# Substitutions in a nanobody against a Rotaria NAD(+) ADP-ribosyltransferase

The starting design was a 116-residue nanobody, modelled against an NAD(+) ADP-ribosyltransferase from Rotaria (the sequence may cover just one domain).

Target: MLGNVHVYCENNHVFDCMLNQTNVENNNNKFYLMQLLKGNDCKKYYVWLRWGRVGYNEQNNLEHFGCDLDEAKRFFCQKFSDKTKNDFYYRHTFTKYPGKYDYVQLDYNPSNECTFQDGLLS

Starting nanobody: QVQLVESGGGLVQPGGRLRLSCAASGFDLYHYDMQWYRQSPGTERELVAAISEFDNETDYGDSVKGRFTISRDNAKTTVYLEMNSLKPEDTATYYCSARRYTRDYWGRGTQVTVSS

Co-folded model of the target and the binder:
């Protein structure tokens, strides 16, 4: 299914983020990956979620939004906020909250799937 | 049509326990964030517990953390709230809520009264 899609990019925002939560007291080391995906040749939008404990098999879910980019973006941004208490668009000034995920600002090579700007610059 | 029906409320003594159920119909429970809220007279409705869609991650209000447990059974389309070590301040109407994208659904509520 996901072989003909790419990560949605808009106005210096790549809709691909890695979240993690590490709590040594609870032996908690888990991740949550979120990607907003667009069909390469069509206006189809998806949000791909992957999660699990680091070092174990992961789980995933693919949400379909049809042609509704706004709904896909709202879903992506709401999930980011639910997991972190931060606004995705202000993640450059991210604040870690107790009991919430941290934002991992890795040199994310979102791969060859993010090859062009999908949204218009404001 | 989506319906949420709470049950399991009642009168209980301080230190007691109670299990609330929220039976859902008309939708696939797996795809919804599910929550319990409560409201006592003269107060704003407050979040008690939440369980996230897909990953089943839970979150709790500070006043109930460690005492209450939210869970769901997707096969039975039911969400539960296990309440332990109940206190008089837990007295309230408890509401079940379901959220998907911009859609919110609410149950009618069930009364919990903690009194000696």
């Amino acid at each position: 299914m996901l072989g003909n899609v790419h990560v949605y990019c808009e106005n210096n925002h790549v809709f691909d983020c890695m979240l993690n939560q590490t709590n040594v007291e609870n032996n908690n080391n888990k991740f949550y990956l979120m990607q907003l995906l667009k069909g390469n040749d069509c206006k189809k939008y998806y949000v791909w979620l992957r999660w699990g404990r680091v070092g174990y098999n992961e789980q995933n879910n693919l949400e379909h939004f049809g042609c509704d980019l706004d709904e896909a973006k709202r879903f992506f941004c709401q999930k980011f906020s639910d997991k972190t208490k931060n606004d995705f668009y202000y993640r450059h000034t991210f604040t870690k909250y107790p009991g919430k995920y941290d934002y991992v600002q890795l040199d994310y090579n979102p791969s060859n799937e993010c090859t062009f700007q999908d949204g218009l610059l404001s | 049509q989506v319906q949420l029906v709470e049950s399991g409320g009642g009168l209980v003594q301080p230190g007691g326990r109670l299990r609330l159920s929220c039976a859902a119909s008309g939708f696939d429970l797996y795809h919804y964030d599910m929550q319990w809220y409560r409201q006592s007279p003269g107060t704003e409705r407050e979040l008690v517990a939440a369980i996230s869609e897909f990953d089943n991650e839970t979150d709790y209000g500070d006043s109930v953390k460690g005492r209450f447990t939210i869970s769901r059974d997707n096969a039975k389309t039911t969400v539960y709230l296990e309440m332990n070590s109940l206190k008089p301040e837990d007295t309230a109407t408890y509401y079940c809520s379901a959220r998907r994208y911009t859609r919110d659904y609410w149950g009618r509520g069930t009364q919990v009264t903690v009194s000696s």

All structures and effects on binding here came from structure prediction, so they are plausible estimates rather than measurements. Numbering runs sequentially along each chain, without an antibody scheme.

The nanobody sat across several target strands and a helical face. From CDR2, F54 lay against target L49, W51, N61 and E63, while E53, D55, E57 and D59 paired with target lysines. CDR1 hydrogen-bonded to target N61 and E63, and CDR3 reached target E63, F65, E71, F75 and D82.

## Candidate 1: Y30Q/H31N/R100K

In CDR1, Y30 and H31 hydrogen-bonded to target N61 and E63 respectively, and R100 in CDR3 formed a salt bridge with that same glutamate. Replacing all three was predicted to be deleterious. The model could not place the variant reliably. Disturbing three neighboring polar contacts may have been too much, but no single substitution could be blamed.

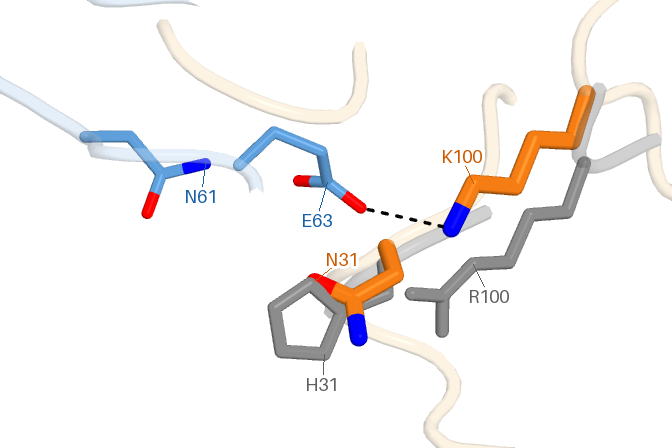
H31N and R100K near target N61 and E63, with old side chains in gray, new ones in orange and target residues in blue. Only one of the repeated predictions is pictured each time, with dashes for its possible hydrogen bonds; the text follows the consensus of the predictions, so the two can differ.

## Candidate 2: D55Y

D55 in CDR2 rested against target Y32 and W51 and formed a salt bridge with target K83. Tyrosine here was computed to be unfavorable, and the binding arrangement became uncertain. The ring might have suited the aromatic neighbors, but it added bulk and removed the charge that paired with the lysine.

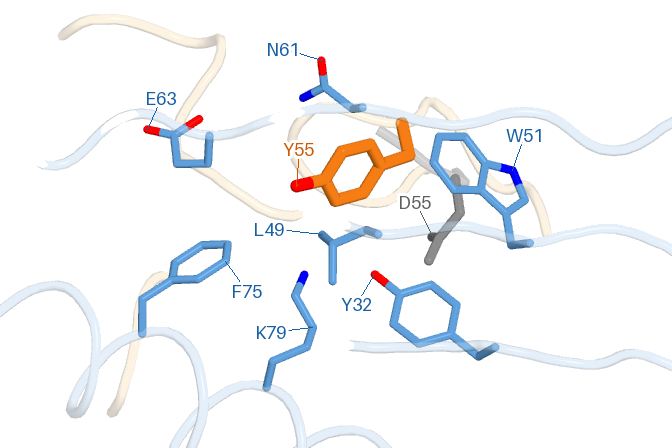
D55Y with target residues including Y32, W51 and K79.

## Candidate 3: R99G

R99 in CDR3 made a salt bridge with D82 on the target's helical face. The prediction for glycine was deleterious, with no dependable placement of the nanobody. Losing the ion pair may have mattered, as may the extra flexibility glycine gives a loop.

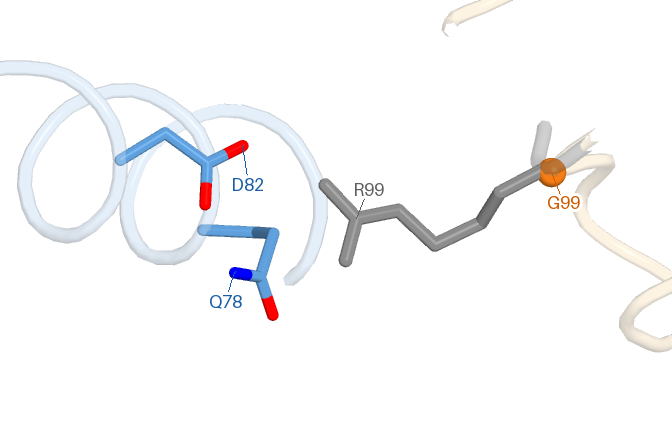
R99G, overlaid on the earlier design's pose, near target Q78 and D82.

## Candidate 4: D55W

Tryptophan replaced the CDR2 aspartate that touched target Y32 and W51 and paired with K83. This was computed to be unfavorable and gave no trustworthy pose. As with tyrosine, a large neutral ring seemed a poor exchange for a compact carboxylate beside a lysine.

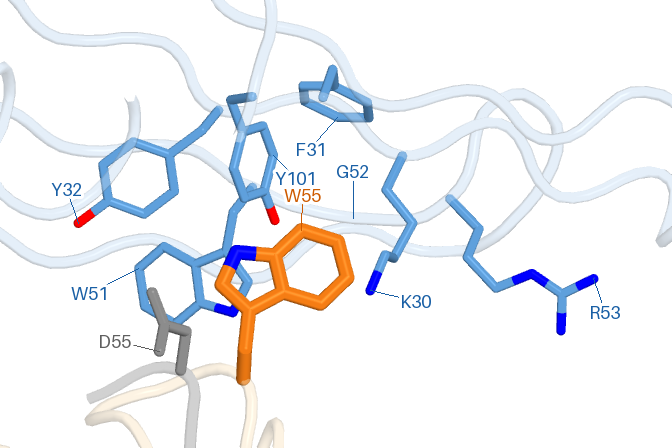
D55W with target residues including K30, Y32, W51 and Y101.

## Candidate 5: S52I

S52 in CDR2 only grazed target K83. Isoleucine was predicted to be deleterious, and the model did not settle on a convincing complex. A branched hydrocarbon offers nothing to a lysine's charged tip and may have hindered its access to water.

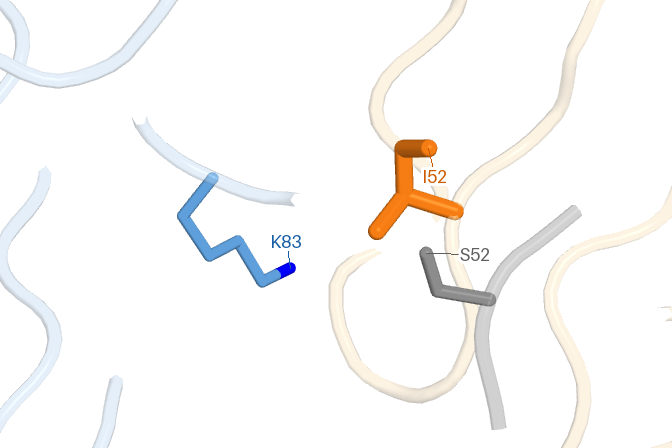
S52I beside target K83.

## Candidate 6: S52E

The same serine, at the fringe of target K83, became glutamate. The substitution was predicted to be beneficial, and it became the running best. E52 formed salt bridges with target K79 and K83 and also lay against K83. Pairing with two lysines apparently outweighed repulsion from the nearby target D82. Taken with the isoleucine result, this suggested that charge mattered here more than added size.

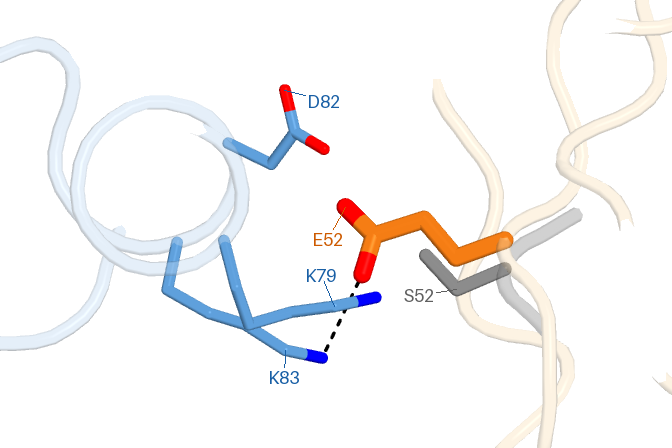
S52E with target K79, D82 and K83.

## Candidate 7: E53Q/F54A/Y101E

In the running best, E53 touched target F75 and paired with K79, F54 contacted target L49, W51, N61, E63 and F75, and the binder's Y101 in CDR3 leaned on F75. The combination was computed to be strongly unfavorable, leaving no reliable pose. Removing the F54 ring and putting an acid near target E63 and E71 were both plausible causes, which this candidate could not separate.

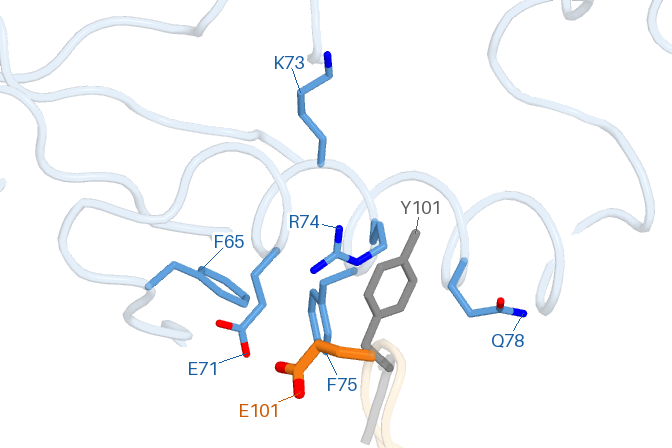
Y101E with target residues including F65, E71, R74 and F75.

## Candidate 8: Y101R

The binder's Y101, still resting on target F75, was changed to arginine. This was predicted to be strongly beneficial, so the running best now carried S52E/Y101R.

R101 formed salt bridges with target E63 and E71, hydrogen-bonded to the backbone of target H64, and lay along F65 and E71. Arginine probably fitted because its long side chain can cover a nonpolar surface while its guanidinium reaches several acceptors. The gain came despite the binder losing R99's bridge to target D82 and T102's contact with target R74.

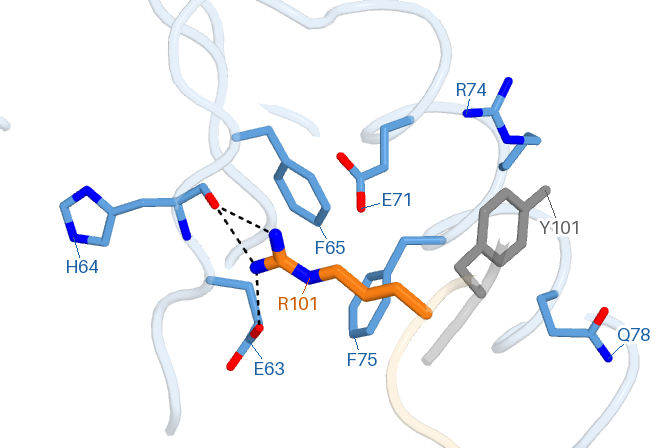
Y101R with target residues including E63, H64, F65 and E71.

## Candidate 9: D104T

D104 in CDR3 had no persistent contact with the target. Threonine was predicted to be neutral and was not kept. It made no lasting contact either, as expected away from the interface. The bridge from R99 to target D82 returned without an evident benefit, suggesting that this pair counted for little once R101 was present.

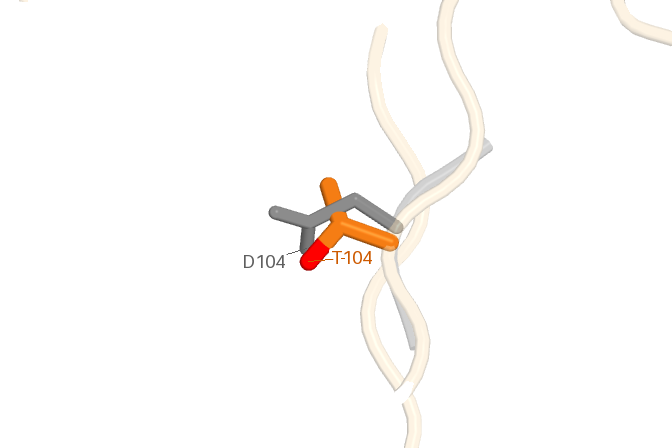
D104T, with no target residue close enough to draw.

## Candidate 10: F54V

F54 in CDR2 covered target L49, W51, N61 and E63 on the strands. Valine was computed to be strongly unfavorable, and the nanobody could no longer be positioned with confidence. Though hydrophobic, valine was probably too short to cover the surface that the flat ring had spanned.

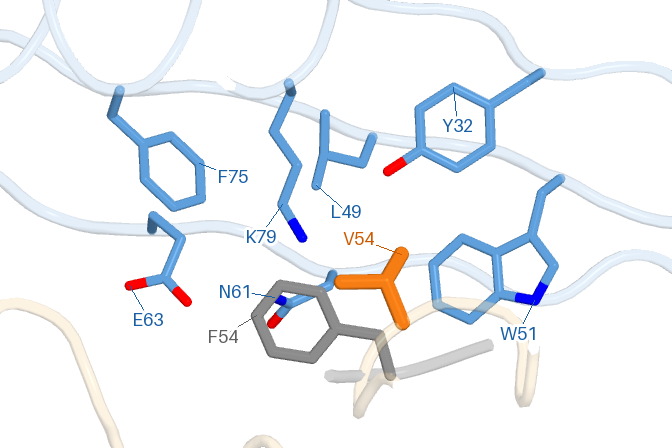
F54V with target residues including L49, W51, N61 and E63.

## Candidate 11: D55L

At this stage D55 touched target W51 and kept its bridge to K83. With leucine, the predicted effect was strongly deleterious and the pose was unresolved. Leucine is much closer to aspartate in shape than the aromatics were, which pointed toward lost charge or polarity rather than bulk alone.

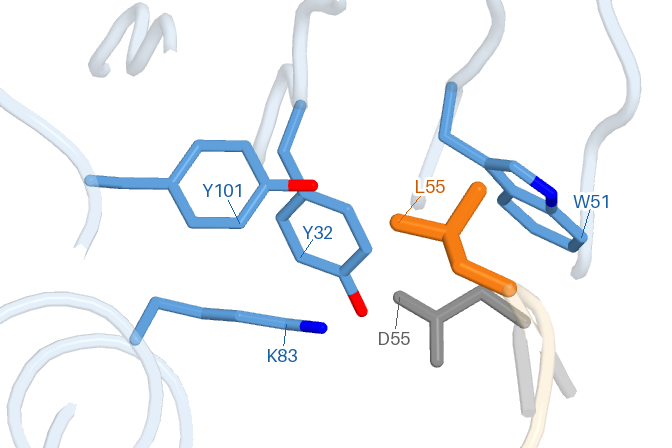
D55L with target Y32, W51, K83 and Y101.

## Candidate 12: H31N

H31 in CDR1 now made only glancing contact with target N61 and E63. Asparagine was predicted to be neutral, leaving the running best unchanged. N31 did not engage the target consistently, so the histidine had probably been contributing little in this background.

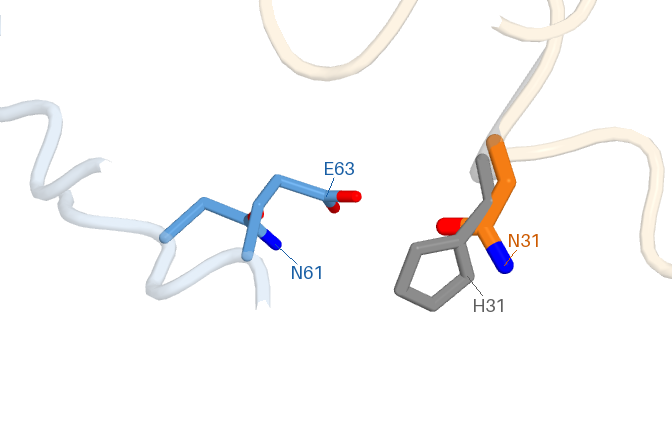
H31N near target N61 and E63.

## Candidate 13: Y30D

Y30 in CDR1 brushed target W51, N60 and N61. Aspartate was computed to be unfavorable. D30 found no regular partner, and the binder's R101 lost its bridge to target E71. The tyrosine may have helped seat the nanobody in a way its light contacts did not reveal.

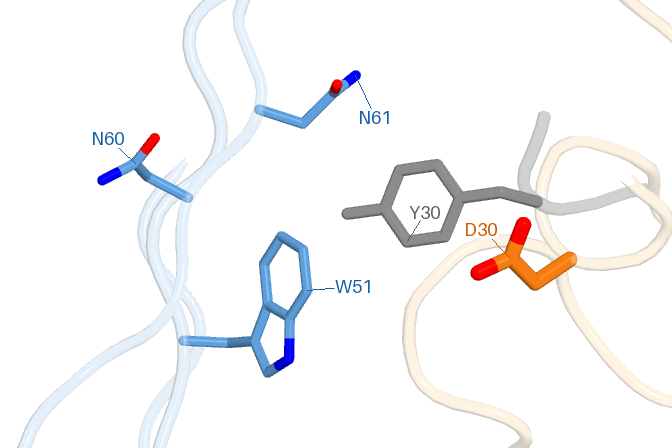
Y30D near target W51, N60 and N61.

## Candidate 14: E52D/F54Y/R100G

E52 paired with target K83 and sat near D82, F54 covered target L49, W51, N61 and E63, and R100 bridged to E63. Changing them together was predicted to be strongly deleterious.

Yet D52 paired with both target K79 and K83, and Y54 touched L49, W51, N61, F75 and K79 while hydrogen-bonding to E63. The binder's D33 gained a bridge to target K79, and R99 reached target Q78 and D82. G100 made no stable contact. Its lost salt bridge was one possible cause, but the three substitutions were not separated, and the new contacts evidently did not compensate.

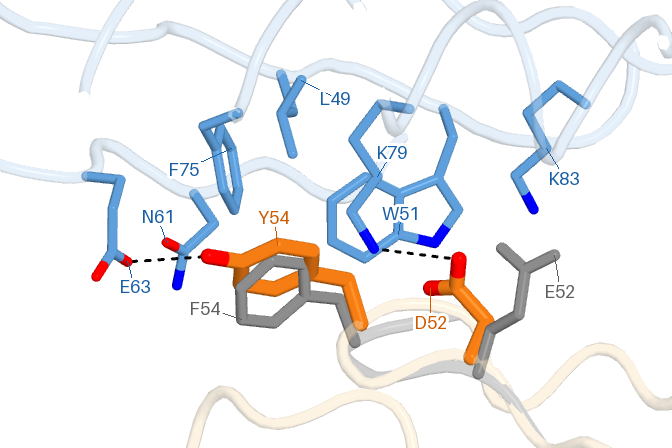
F54Y and E52D with target residues including W51, E63, K79 and K83.

## Candidate 15: Y30Q

Glutamine alone replaced Y30, which lightly touched target W51, N60 and N61. The computed effect was unfavorable. Q30 held no contact, F54 slipped from target L49 and E63, and the binder's E53 came near the like-charged E63, although R99 regained target D82. Both single replacements of Y30 thus disturbed contacts elsewhere, consistent with an indirect, supporting role for the ring.

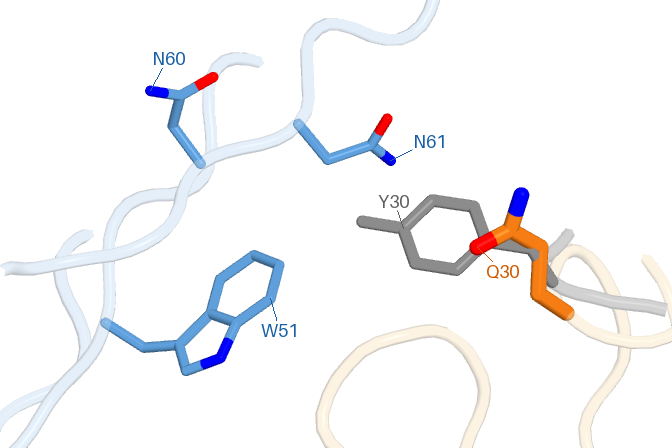
Y30Q near target W51, N60 and N61.

## Candidate 16: D55N

D55, against target W51 and paired with K83, was swapped for its amide counterpart. Asparagine was predicted to be strongly deleterious. N55 still touched W51 but lost the salt bridge, and new contacts from E52 and E53 to target K79 and from R99 to target D82 did not make up for it. Because the shape hardly changed, this was the clearest sign that position 55 needed its negative charge.

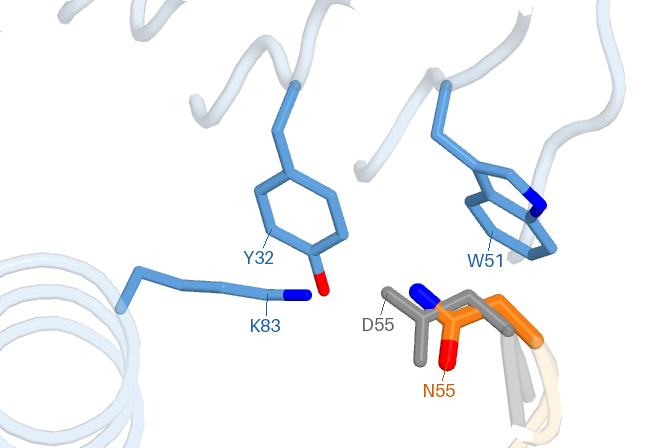
D55N with target Y32, W51 and K83.

## Candidate 17: F54P

Proline took the place of the F54 ring over target L49, W51, N61 and E63. It was computed to be strongly unfavorable. P54 kept the first three contacts but lost E63. The binder's E53 traded its salt bridge with target K79 for a backbone hydrogen bond, and D33 paired with that lysine. Proline probably covered less surface, like valine, and may also have reshaped CDR2.

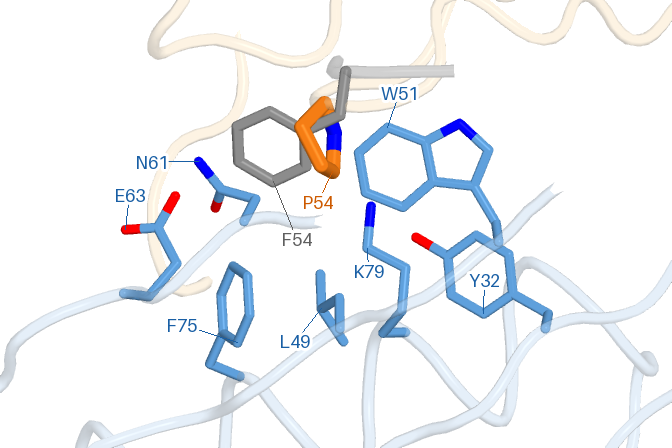
F54P with target residues including L49, W51, N61 and K79.

## Candidate 18: Y32W/E53Q/E57D

The binder's Y32 in CDR1 had no consistent target contact. In CDR2, E53 paired with target K79, while E57 bridged to target K30 and both touched and hydrogen-bonded to the target's Y101. The set was predicted to be beneficial and became the running best.

W32 stayed out of regular contact. Q53 lay against target F75 and hydrogen-bonded to K79, D57 paired with target K83 instead of its former partners, and E52 regained its bridge to K79. The loop's charges may have been better distributed over the two lysines, but no individual substitution could be credited.

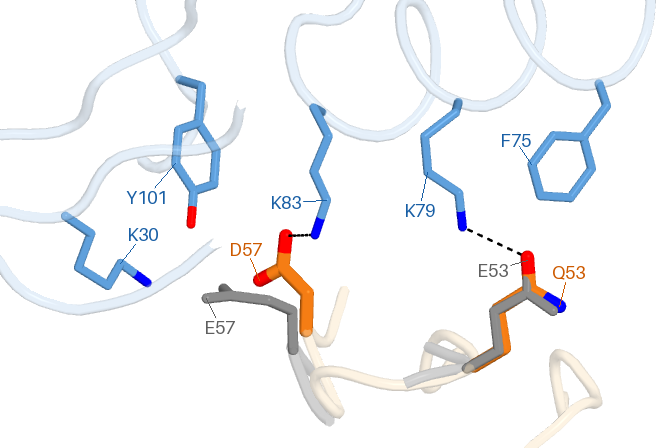
E57D and E53Q with target K30, F75, K79, K83 and Y101.

## Candidate 19: F54P

Proline was tried in the updated background, where F54 still contacted target L49, W51, N61 and E63. The prediction was again strongly deleterious. P54 lost E63, E52 lost its bridge to target K79, and Q53 lost its side-chain hold on target F75 and K79. In exchange, D33 and the Q53 backbone engaged K79, and E52 touched target D82. The similar rearrangement in two backgrounds suggested that F54 also helped position its neighbors.

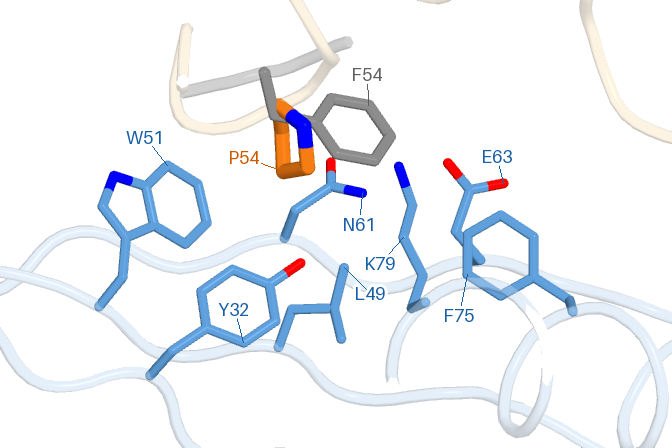
F54P in this background, with target residues including L49, W51, F75 and K79.

## The resulting design

The best design overall was candidate 18, carrying Y32W/S52E/E53Q/E57D/Y101R. It was computed to be far more favorable than the start, with a confidently modelled interface.

Final nanobody: QVQLVESGGGLVQPGGRLRLSCAASGFDLYHWDMQWYRQSPGTERELVAAIEQFDNDTDYGDSVKGRFTISRDNAKTTVYLEMNSLKPEDTATYYCSARRRTRDYWGRGTQVTVSS

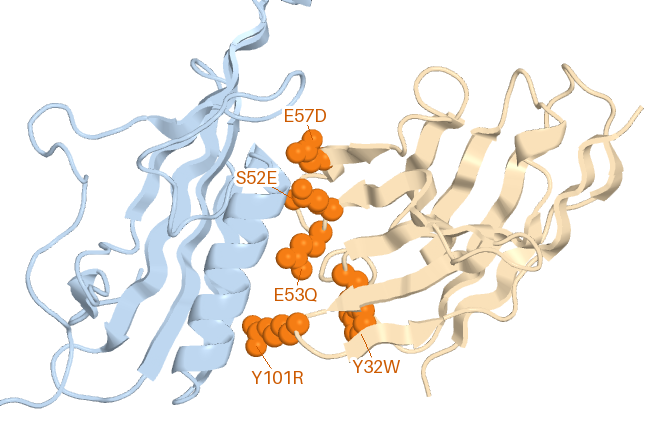
The whole final complex, with the target in pale blue, the binder in pale orange and side chains that differ from the start as orange spheres.

## What this target wants from a binder

The predictions favored an aromatic ring at binder position 54 over target L49, W51, N61 and E63. Valine and proline fared badly there, while alanine and tyrosine appeared only in unfavorable combinations.

Beside that ring, they favored acids facing the target's lysines: D55 toward K83, and E52 toward K79 and K83. The final design also paired D57 with target K83 and D59 with target K100, and set a neutral Q53 against target F75 and K79, though none of these was tested alone. The target's acidic patch called for the opposite charge, with R101 spanning E63 and E71 and R100 also pairing with E63.

The predictions argued against removing the charge at binder position 55, even with asparagine, and against isoleucine at 52, glycine at 99 (tried only in the starting design) or smaller polar residues in place of Y30. Positions 31 and 104 each tolerated the one substitution tried. Above all, new contacts at the edges were not predicted to make up for losing the F54 ring or the D55 carboxylate.